# A minibinder against bacterial lysozyme

The target is a bacterial lysozyme, or possibly one domain of it: MVQPMPQKVYDAVVSFAFNVGTGNACSSTLVKLLNQRRWADACHQLPRWVYVKGVFNQGLDNRRAREMAWCLKGA

The starting binder is: SRAVREARRQVAKLMRQLRYIYRNNALHLLAGVDKDFQKFARKVKRMRISKADQRELDGYVAQLALIISIFKIKQQ

A model of the two together, with the target as the first chain:
């Protein structure tokens, strides 16, 4: 039996995924880490997505920090 | 163009897949998730009837693929 994804990790990454937008940022590393059950490493990917059209966005930075903090509680 | 039409077809396919997963997998357990899904669904609908370029369409494909991957991994 594979290690199931912790609920807090799931909630955080789903919240992130719906919010991340359609930029050119690649999320393949995040998915790879989740597939490998490397939950903490996956959580640490979330702060990478804090830009809107190349411009830093404080609101996104705050949201990614909250998502990562919640994610790490489940990792 | 042919590339744009293919990307639009792929977005439509992935959105249908996401809707089935969403309806069958209690993703809306959290009130914020349902709100985010509805907002995202409206963005995809507007993209389908607008003149979205290849880059924007590729972005939607990537975002849809990410969401679907997370759901599939959770089900394992």
């Amino acid at each position: 039996m594979v290690q199931p994804m912790p609920q807090k990790v799931y909630d955080a990454v789903v919240s992130f995924a719906f919010n991340v937008g359609t930029g050119n940022a690649c999320s393949s590393t995040l998915v790879k880490l989740l597939n490998q059950r490397r939950w903490a490493d996956a959580c640490h990917q979330l702060p990478r997505w804090v830009y809107v059209k190349g411009v830093f966005n404080q609101g996104l930075d705050n949201r990614r920090a909250r998502e990562m903090a919640w994610c790490l509680k489940g990792a | 163009s042919r590339a744009v039409r293919e990307a639009r077809r792929q977005v439509a396919k992935l959105m249908r897949q996401l809707r089935y997963i969403y309806r069958n997998n209690a993703l809306h357990l959290l009130a914020g998730v349902d709100k985010d899904f509805q907002k995202f669904a409206r963005k995809v609908k507007r993209m389908r009837i607008s003149k979205a370029d290849q880059r924007e369409l590729d972005g939607y494909v990537a975002q849809l693929a990410l969401i679907i991957s997370i759901f599939k991994i959770k089900q394992q």

All structures and binding outcomes described here come from computation, and none has been measured.

## Helix 3 and the neighbouring helices

The mutant I70Y+F71D+Q76H is expected to hurt binding severely compared with its parent, the starting design. In the parent, Ile70 and Phe71 of helix 3 cover a largely nonpolar patch formed by target Tyr10, Val13, Val14 and Phe18, while binder Gln76 hydrogen-bonds to target Arg37. The mutant cannot be placed reliably on the target. Extra bulk and a negative charge probably suit this patch poorly, though no single swap can be blamed.

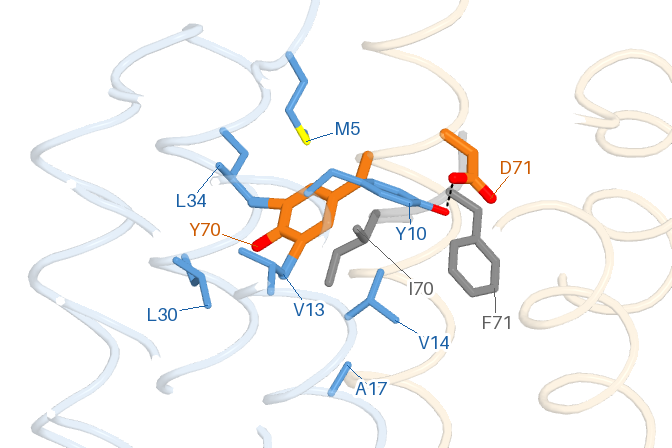
I70Y and F71D are shown near target Tyr10, Val13 and Val14, with old side chains in gray, new ones in orange and target residues in blue. Only one of the repeated predictions is pictured each time, with dashes for its possible hydrogen bonds; the discussion ignores those that don't recur across predictions.

L18R+L30F+R55Y is expected to hurt. Binder positions 18 and 30 make no lasting contact before or after, and Tyr55 gives up the faint touch of Arg55 on target Asn24. Elsewhere, binder Phe40, Gln63 and Phe71 lose their packing against target Phe18, Val20 and Val14, respectively. The swaps may therefore act indirectly, by shifting how the helices sit.

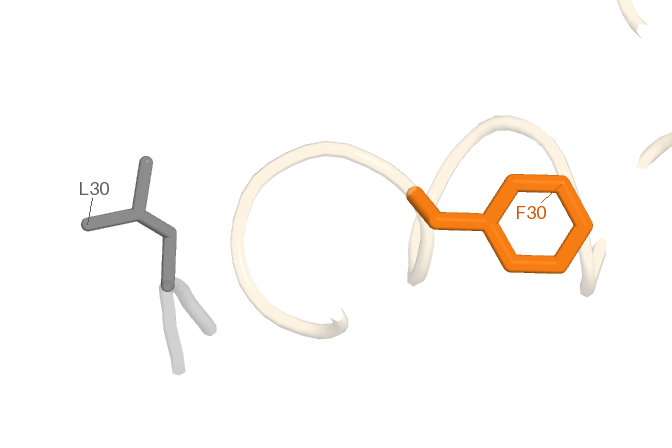
L30F is shown with the old binder laid onto the new pose, and no target residue is near enough to draw.

With G59Y+L66W+S69W, the expectation is that binding is badly hurt. The parent's Gly59 grazes target Thr22, its Leu66 rests on target Ala17 and Ser27, and its Ser69 meets target Val31. No dependable complex emerges once all three become aromatic, which suggests that this face of helix 3 lacks room for so much bulk.

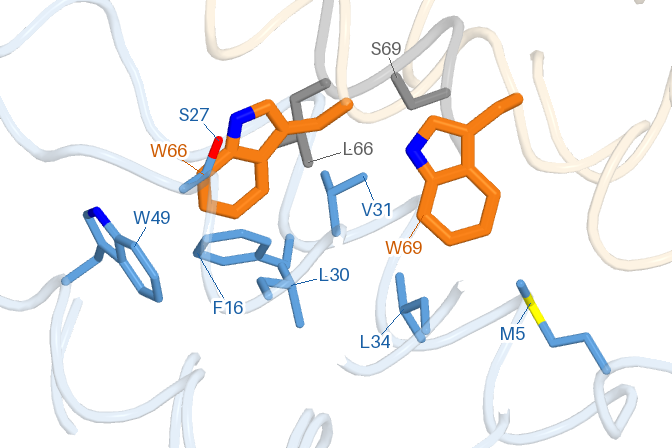
L66W and S69W are overlaid on the parent's pose, near target Ser27, Leu30 and Val31.

L30F+F40Y+K74L is predicted to hurt greatly. In the parent, Phe40 leans on target Phe18, while Lys74 lies against target Met5 and Tyr10 and hydrogen-bonds to the Met5 backbone. A leucine side chain cannot make that bond, and tyrosine brings a polar hydroxyl to a nonpolar contact. Either might matter, but the mutant's placement is too uncertain to tell.

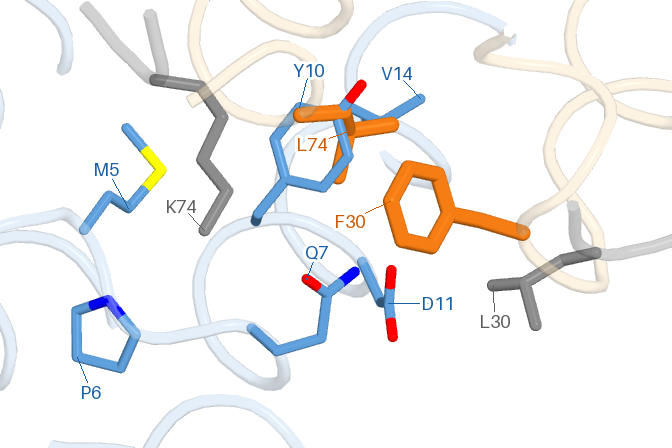
K74L and L30F appear on the parent's pose with target Met5, Tyr10, Asp11 and Val14.

The pair L30Y+L66K is also expected to hurt severely. Binder Leu30 has no stable contact to lose, whereas binder Leu66 sits against target Ala17 and Ser27. Burying a lysine charge without a partner is costly, and that is one plausible reason why no convincing binding arrangement appears.

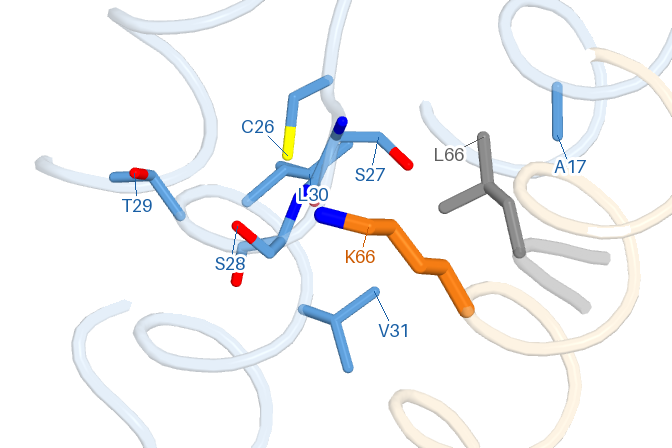
L66K is superimposed on the parent's pose beside target Ala17, Ser27 and Leu30.

## Helix 2 and the adjoining surface

L27K+F40W+G59Q is expected to hurt a great deal. Binder position 27 still has no regular partner, Trp40 keeps the contact with target Phe18, and Gln59 brushes target Gly21 where glycine brushed Thr22. Binder Tyr60, meanwhile, comes away from target Thr22. These modest changes do not fully explain so large a drop.

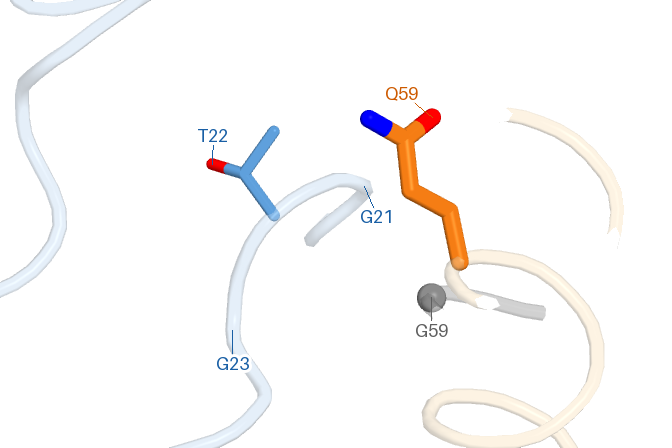
G59Q is shown beside target Gly21, Thr22 and Gly23.

Y20F+L30I is expected to help, and this mutant becomes the parent. Binder position 20 makes no lasting contact with either ring, but Ile30 settles against target Asp11 and Val14, which Leu30 did not. Isoleucine branches closer to the backbone and may fit this surface better, although the two swaps are not tested apart.

The rest of the interface adjusts too. Binder Leu18 reaches target Phe18, binder Val33 meets target Ser15, and binder Gln63 adds a hydrogen bond to the backbone of target Thr22. In exchange, binder Phe40, Gln63 and Ser69 let go of target Phe18, Val20 and Val31, respectively.

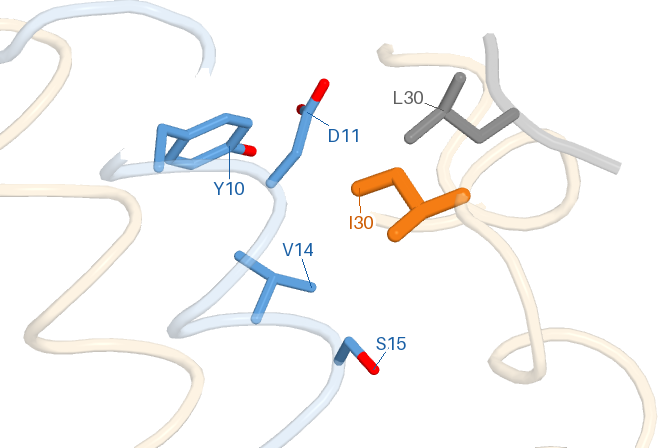
L30I is shown with target Tyr10, Asp11, Val14 and Ser15.

## The target helix from Tyr10 to Phe18

Against the new parent, D36G+I70K is predicted to hurt sharply. Binder Asp36 touches target Phe18 and Asn19 and forms a salt bridge with target Arg63, while binder Ile70 covers target Tyr10 and Val13. The mutant has no well-defined position on the target. Glycine removes the salt bridge and tends to loosen helices, and lysine puts charge on a nonpolar patch, so both swaps could contribute.

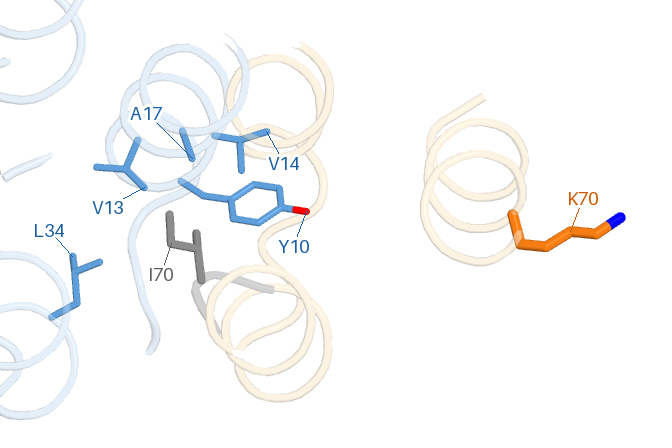
I70K is laid onto the parent's pose near target Tyr10, Val13 and Val14.

I70V+Q76R is expected to hurt. Binder Val70 still reaches target Tyr10 and Val13, but being a carbon smaller it may fill the space less well. The hydrogen bond from binder position 76 moves from target Arg37 to Asn35, perhaps because the two arginines repel. Binder Gln63 also loses its bond to the backbone of target Thr22.

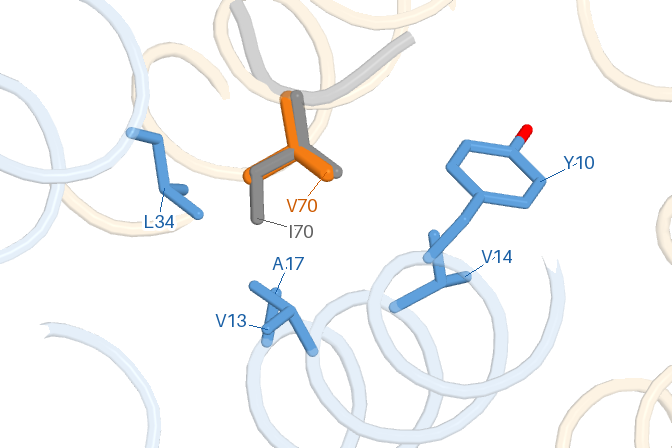
I70V is shown among target Tyr10, Val13, Ala17 and Leu34.

Together, V33Y+L66S are expected to hurt binding badly. The parent's Val33 fits against target Val14, Ser15 and Phe18, and its Leu66 against target Ala17 and Ser27. Tyrosine may crowd the first site while serine leaves the second underfilled, but there is no trustworthy model of the complex in which to check.

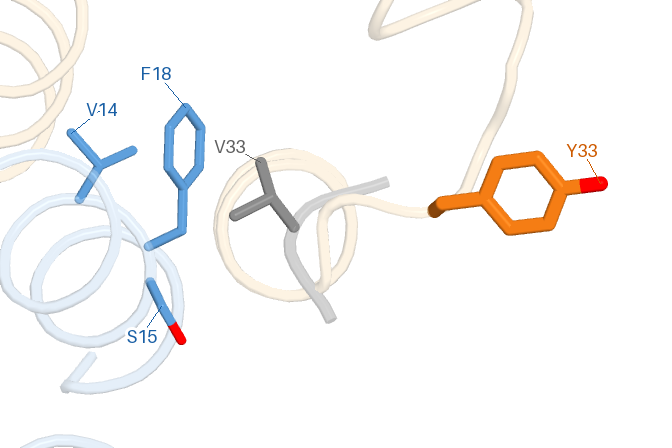
V33Y is overlaid on the parent's pose next to target Val14, Ser15 and Phe18.

I30N+Q63Y+I70N is predicted to hurt severely. The parent's Gln63 hydrogen-bonds to the target backbone at Ala17, Phe18 and Thr22, an arrangement that a bulky tyrosine is unlikely to reproduce. The asparagines put polar amides where binder Ile30 met target Asp11 and Val14 and where binder Ile70 met target Tyr10 and Val13. No reliable bound structure results.

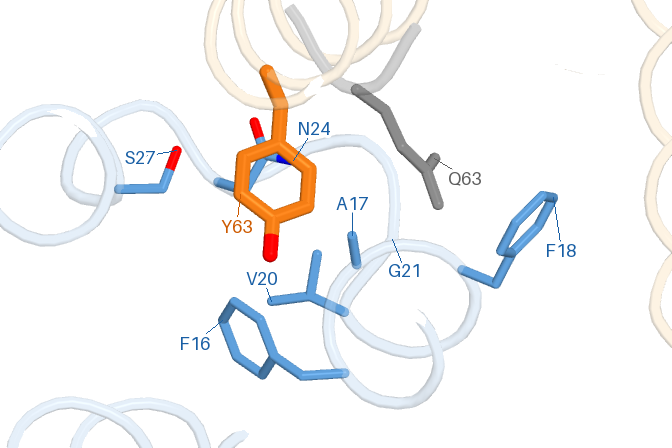
Q63Y appears on the parent's pose with target Ala17, Phe18, Val20 and Gly21.

For I67V+I70E, the expected effect is to hurt binding greatly. Valine trims binder Ile67 where it rests on target Ala17 and Phe18, and glutamate brings a charge to the site facing target Tyr10 and Val13. As with tyrosine, lysine and asparagine at binder position 70, the mutant cannot be placed with confidence. The pattern suggests a need for an aliphatic side chain there, although every case includes other swaps.

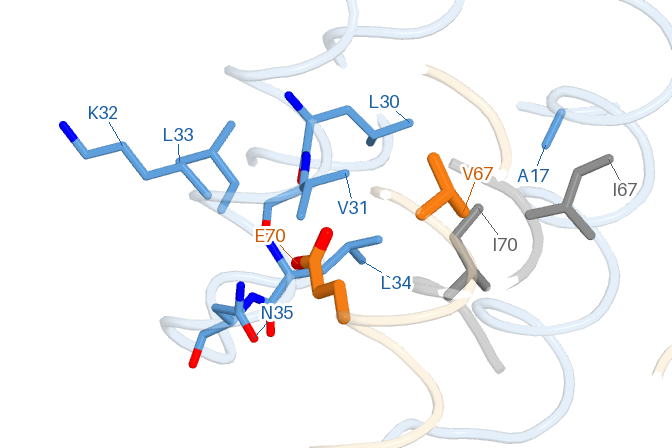
I70E and I67V are superimposed on the parent's pose, with target Ala17, Leu30, Val31 and Leu34.

## Along helix 3, from target Thr22 to Met5

G59Q+Y60A+K74L is expected to hurt heavily. Binder Gln59 now lies against target Thr22, but Ala60 loses the contact that tyrosine made there. Binder Leu74 keeps target Tyr10 while giving up both the packing and the backbone hydrogen bond at target Met5. Binder Gln63 also loses its bond to target Thr22, and binder Ile70 parts from target Tyr10. Helix 3 seems to loosen at both ends of its contact surface.

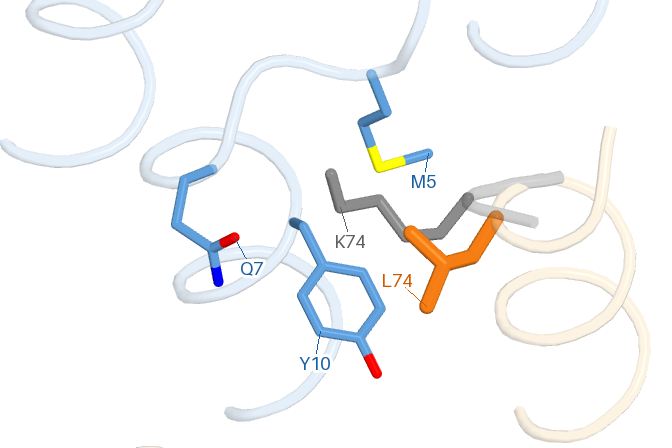
K74L is shown beside target Met5, Gln7 and Tyr10.

The prediction for V33Q+I67Y+S69W is that it hurts severely. Binder Val33 and Ile67 both border target Phe18, while binder Ser69 has no persistent contact in this parent. A longer polar side chain and a large ring may disrupt the fit around Phe18, but the mutant's binding geometry is unresolved.

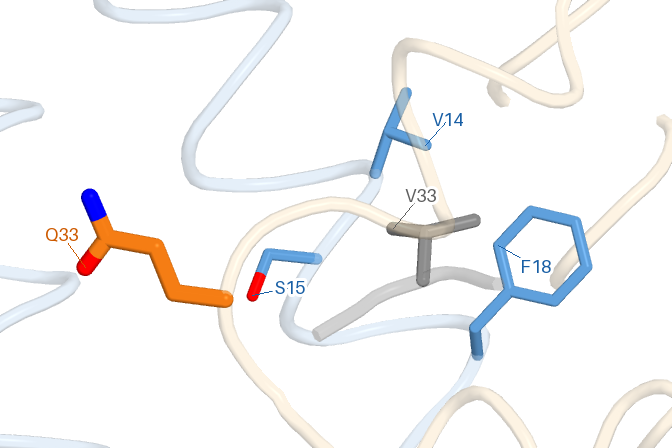
V33Q is laid onto the parent's pose near target Val14, Ser15 and Phe18.

Y60W+I73L is expected to hurt. Binder Trp60 keeps the contact with target Thr22, and binder Leu73 keeps those with target Met5, Leu34 and Asn35. Binder Phe40 even regains target Phe18. The contacts do not explain the decline, and the parent stays as it is.

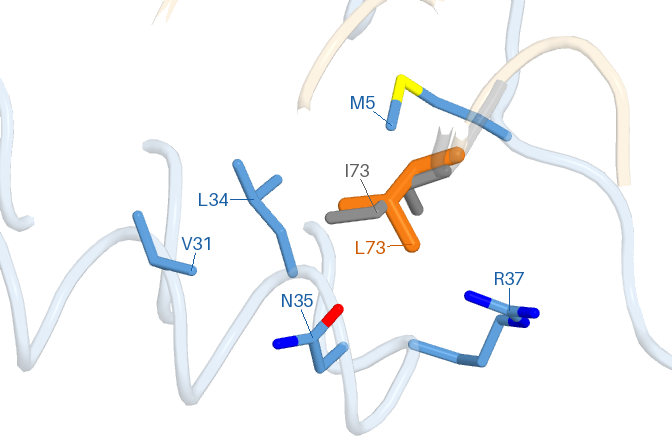
I73L is shown among target Met5, Val31, Leu34 and Asn35.

M15F+A41K+K74R is expected to help greatly, and all three swaps are kept. Binder Phe15 rests on target Phe18, where methionine made no lasting contact, while position 41 has no regular partner before or after. Binder Arg74 preserves the contacts of lysine with target Met5 and Tyr10, including the backbone hydrogen bond, and adds packing and a hydrogen bond with target Gln7.

More of helix 1 joins the interface as well. Binder Arg19 lies against target Phe18, and binder Tyr22 meets target Tyr10 and hydrogen-bonds to target Asp11. On helix 2, Ile30 leaves target Asp11 and Val14, and Val33 also leaves Val14. Aromatic packing and arginine's broader hydrogen-bonding group are both plausible sources of the gain, but their shares cannot be separated.

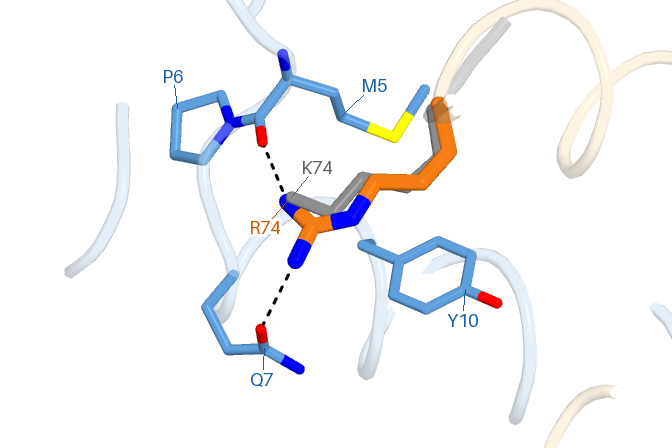
K74R is shown with target Met5, Pro6, Gln7 and Tyr10.

## The interface as a whole

The best design carries M15F+Y20F+L30I+A41K+K74R and is predicted to bind far better than the start, with a confidently modelled interface.

Its sequence is: SRAVREARRQVAKLFRQLRFIYRNNALHLIAGVDKDFQKFKRKVKRMRISKADQRELDGYVAQLALIISIFKIRQQ

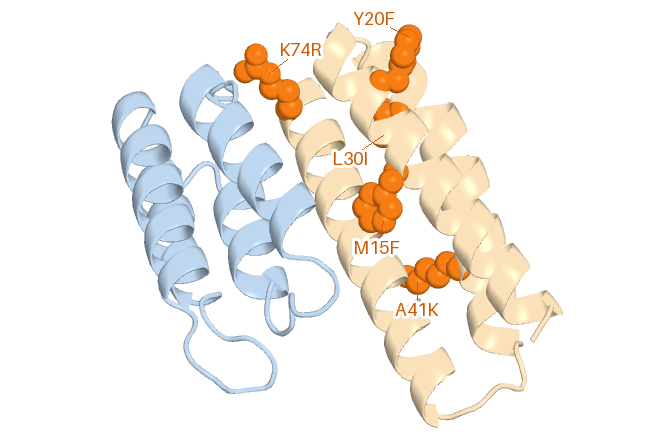
The final complex is shown with the target in pale blue, the binder in pale orange and the side chains that differ from the start as orange spheres.

The predictions favor a binder that covers the target's surface from Tyr10 to Phe18 with closely fitting nonpolar side chains. On binder helix 3, these are aliphatic Leu66, Ile67 and Ile70 and aromatic Phe71, with Ile73 extending the cover to target Met5 and Leu34. On binder helix 1, Phe15, Leu18 and Arg19 gather around target Phe18, and Tyr22 offers both a ring for packing and a hydrogen bond to target Asp11.

Around this core, the predictions favor long polar side chains that can reach the target's backbone. Binder Gln63 does so at target Ala17 and Phe18, and binder Arg74 at target Met5, with a further bond to Gln7. At the edges, binder Tyr60 rests on target Thr22 and binder Gln76 bonds to target Arg37.

Because the swaps always come in groups, the cautions are inferences. The predictions disfavor charged or polar residues at binder positions 66, 70 and 71, large rings at 63, 66, 67, 69 and 70, added bulk at 33 and 59, and a side chain at 74 that cannot donate a hydrogen bond. Even conservative swaps along helix 3 can lower predicted binding while leaving most contacts in place.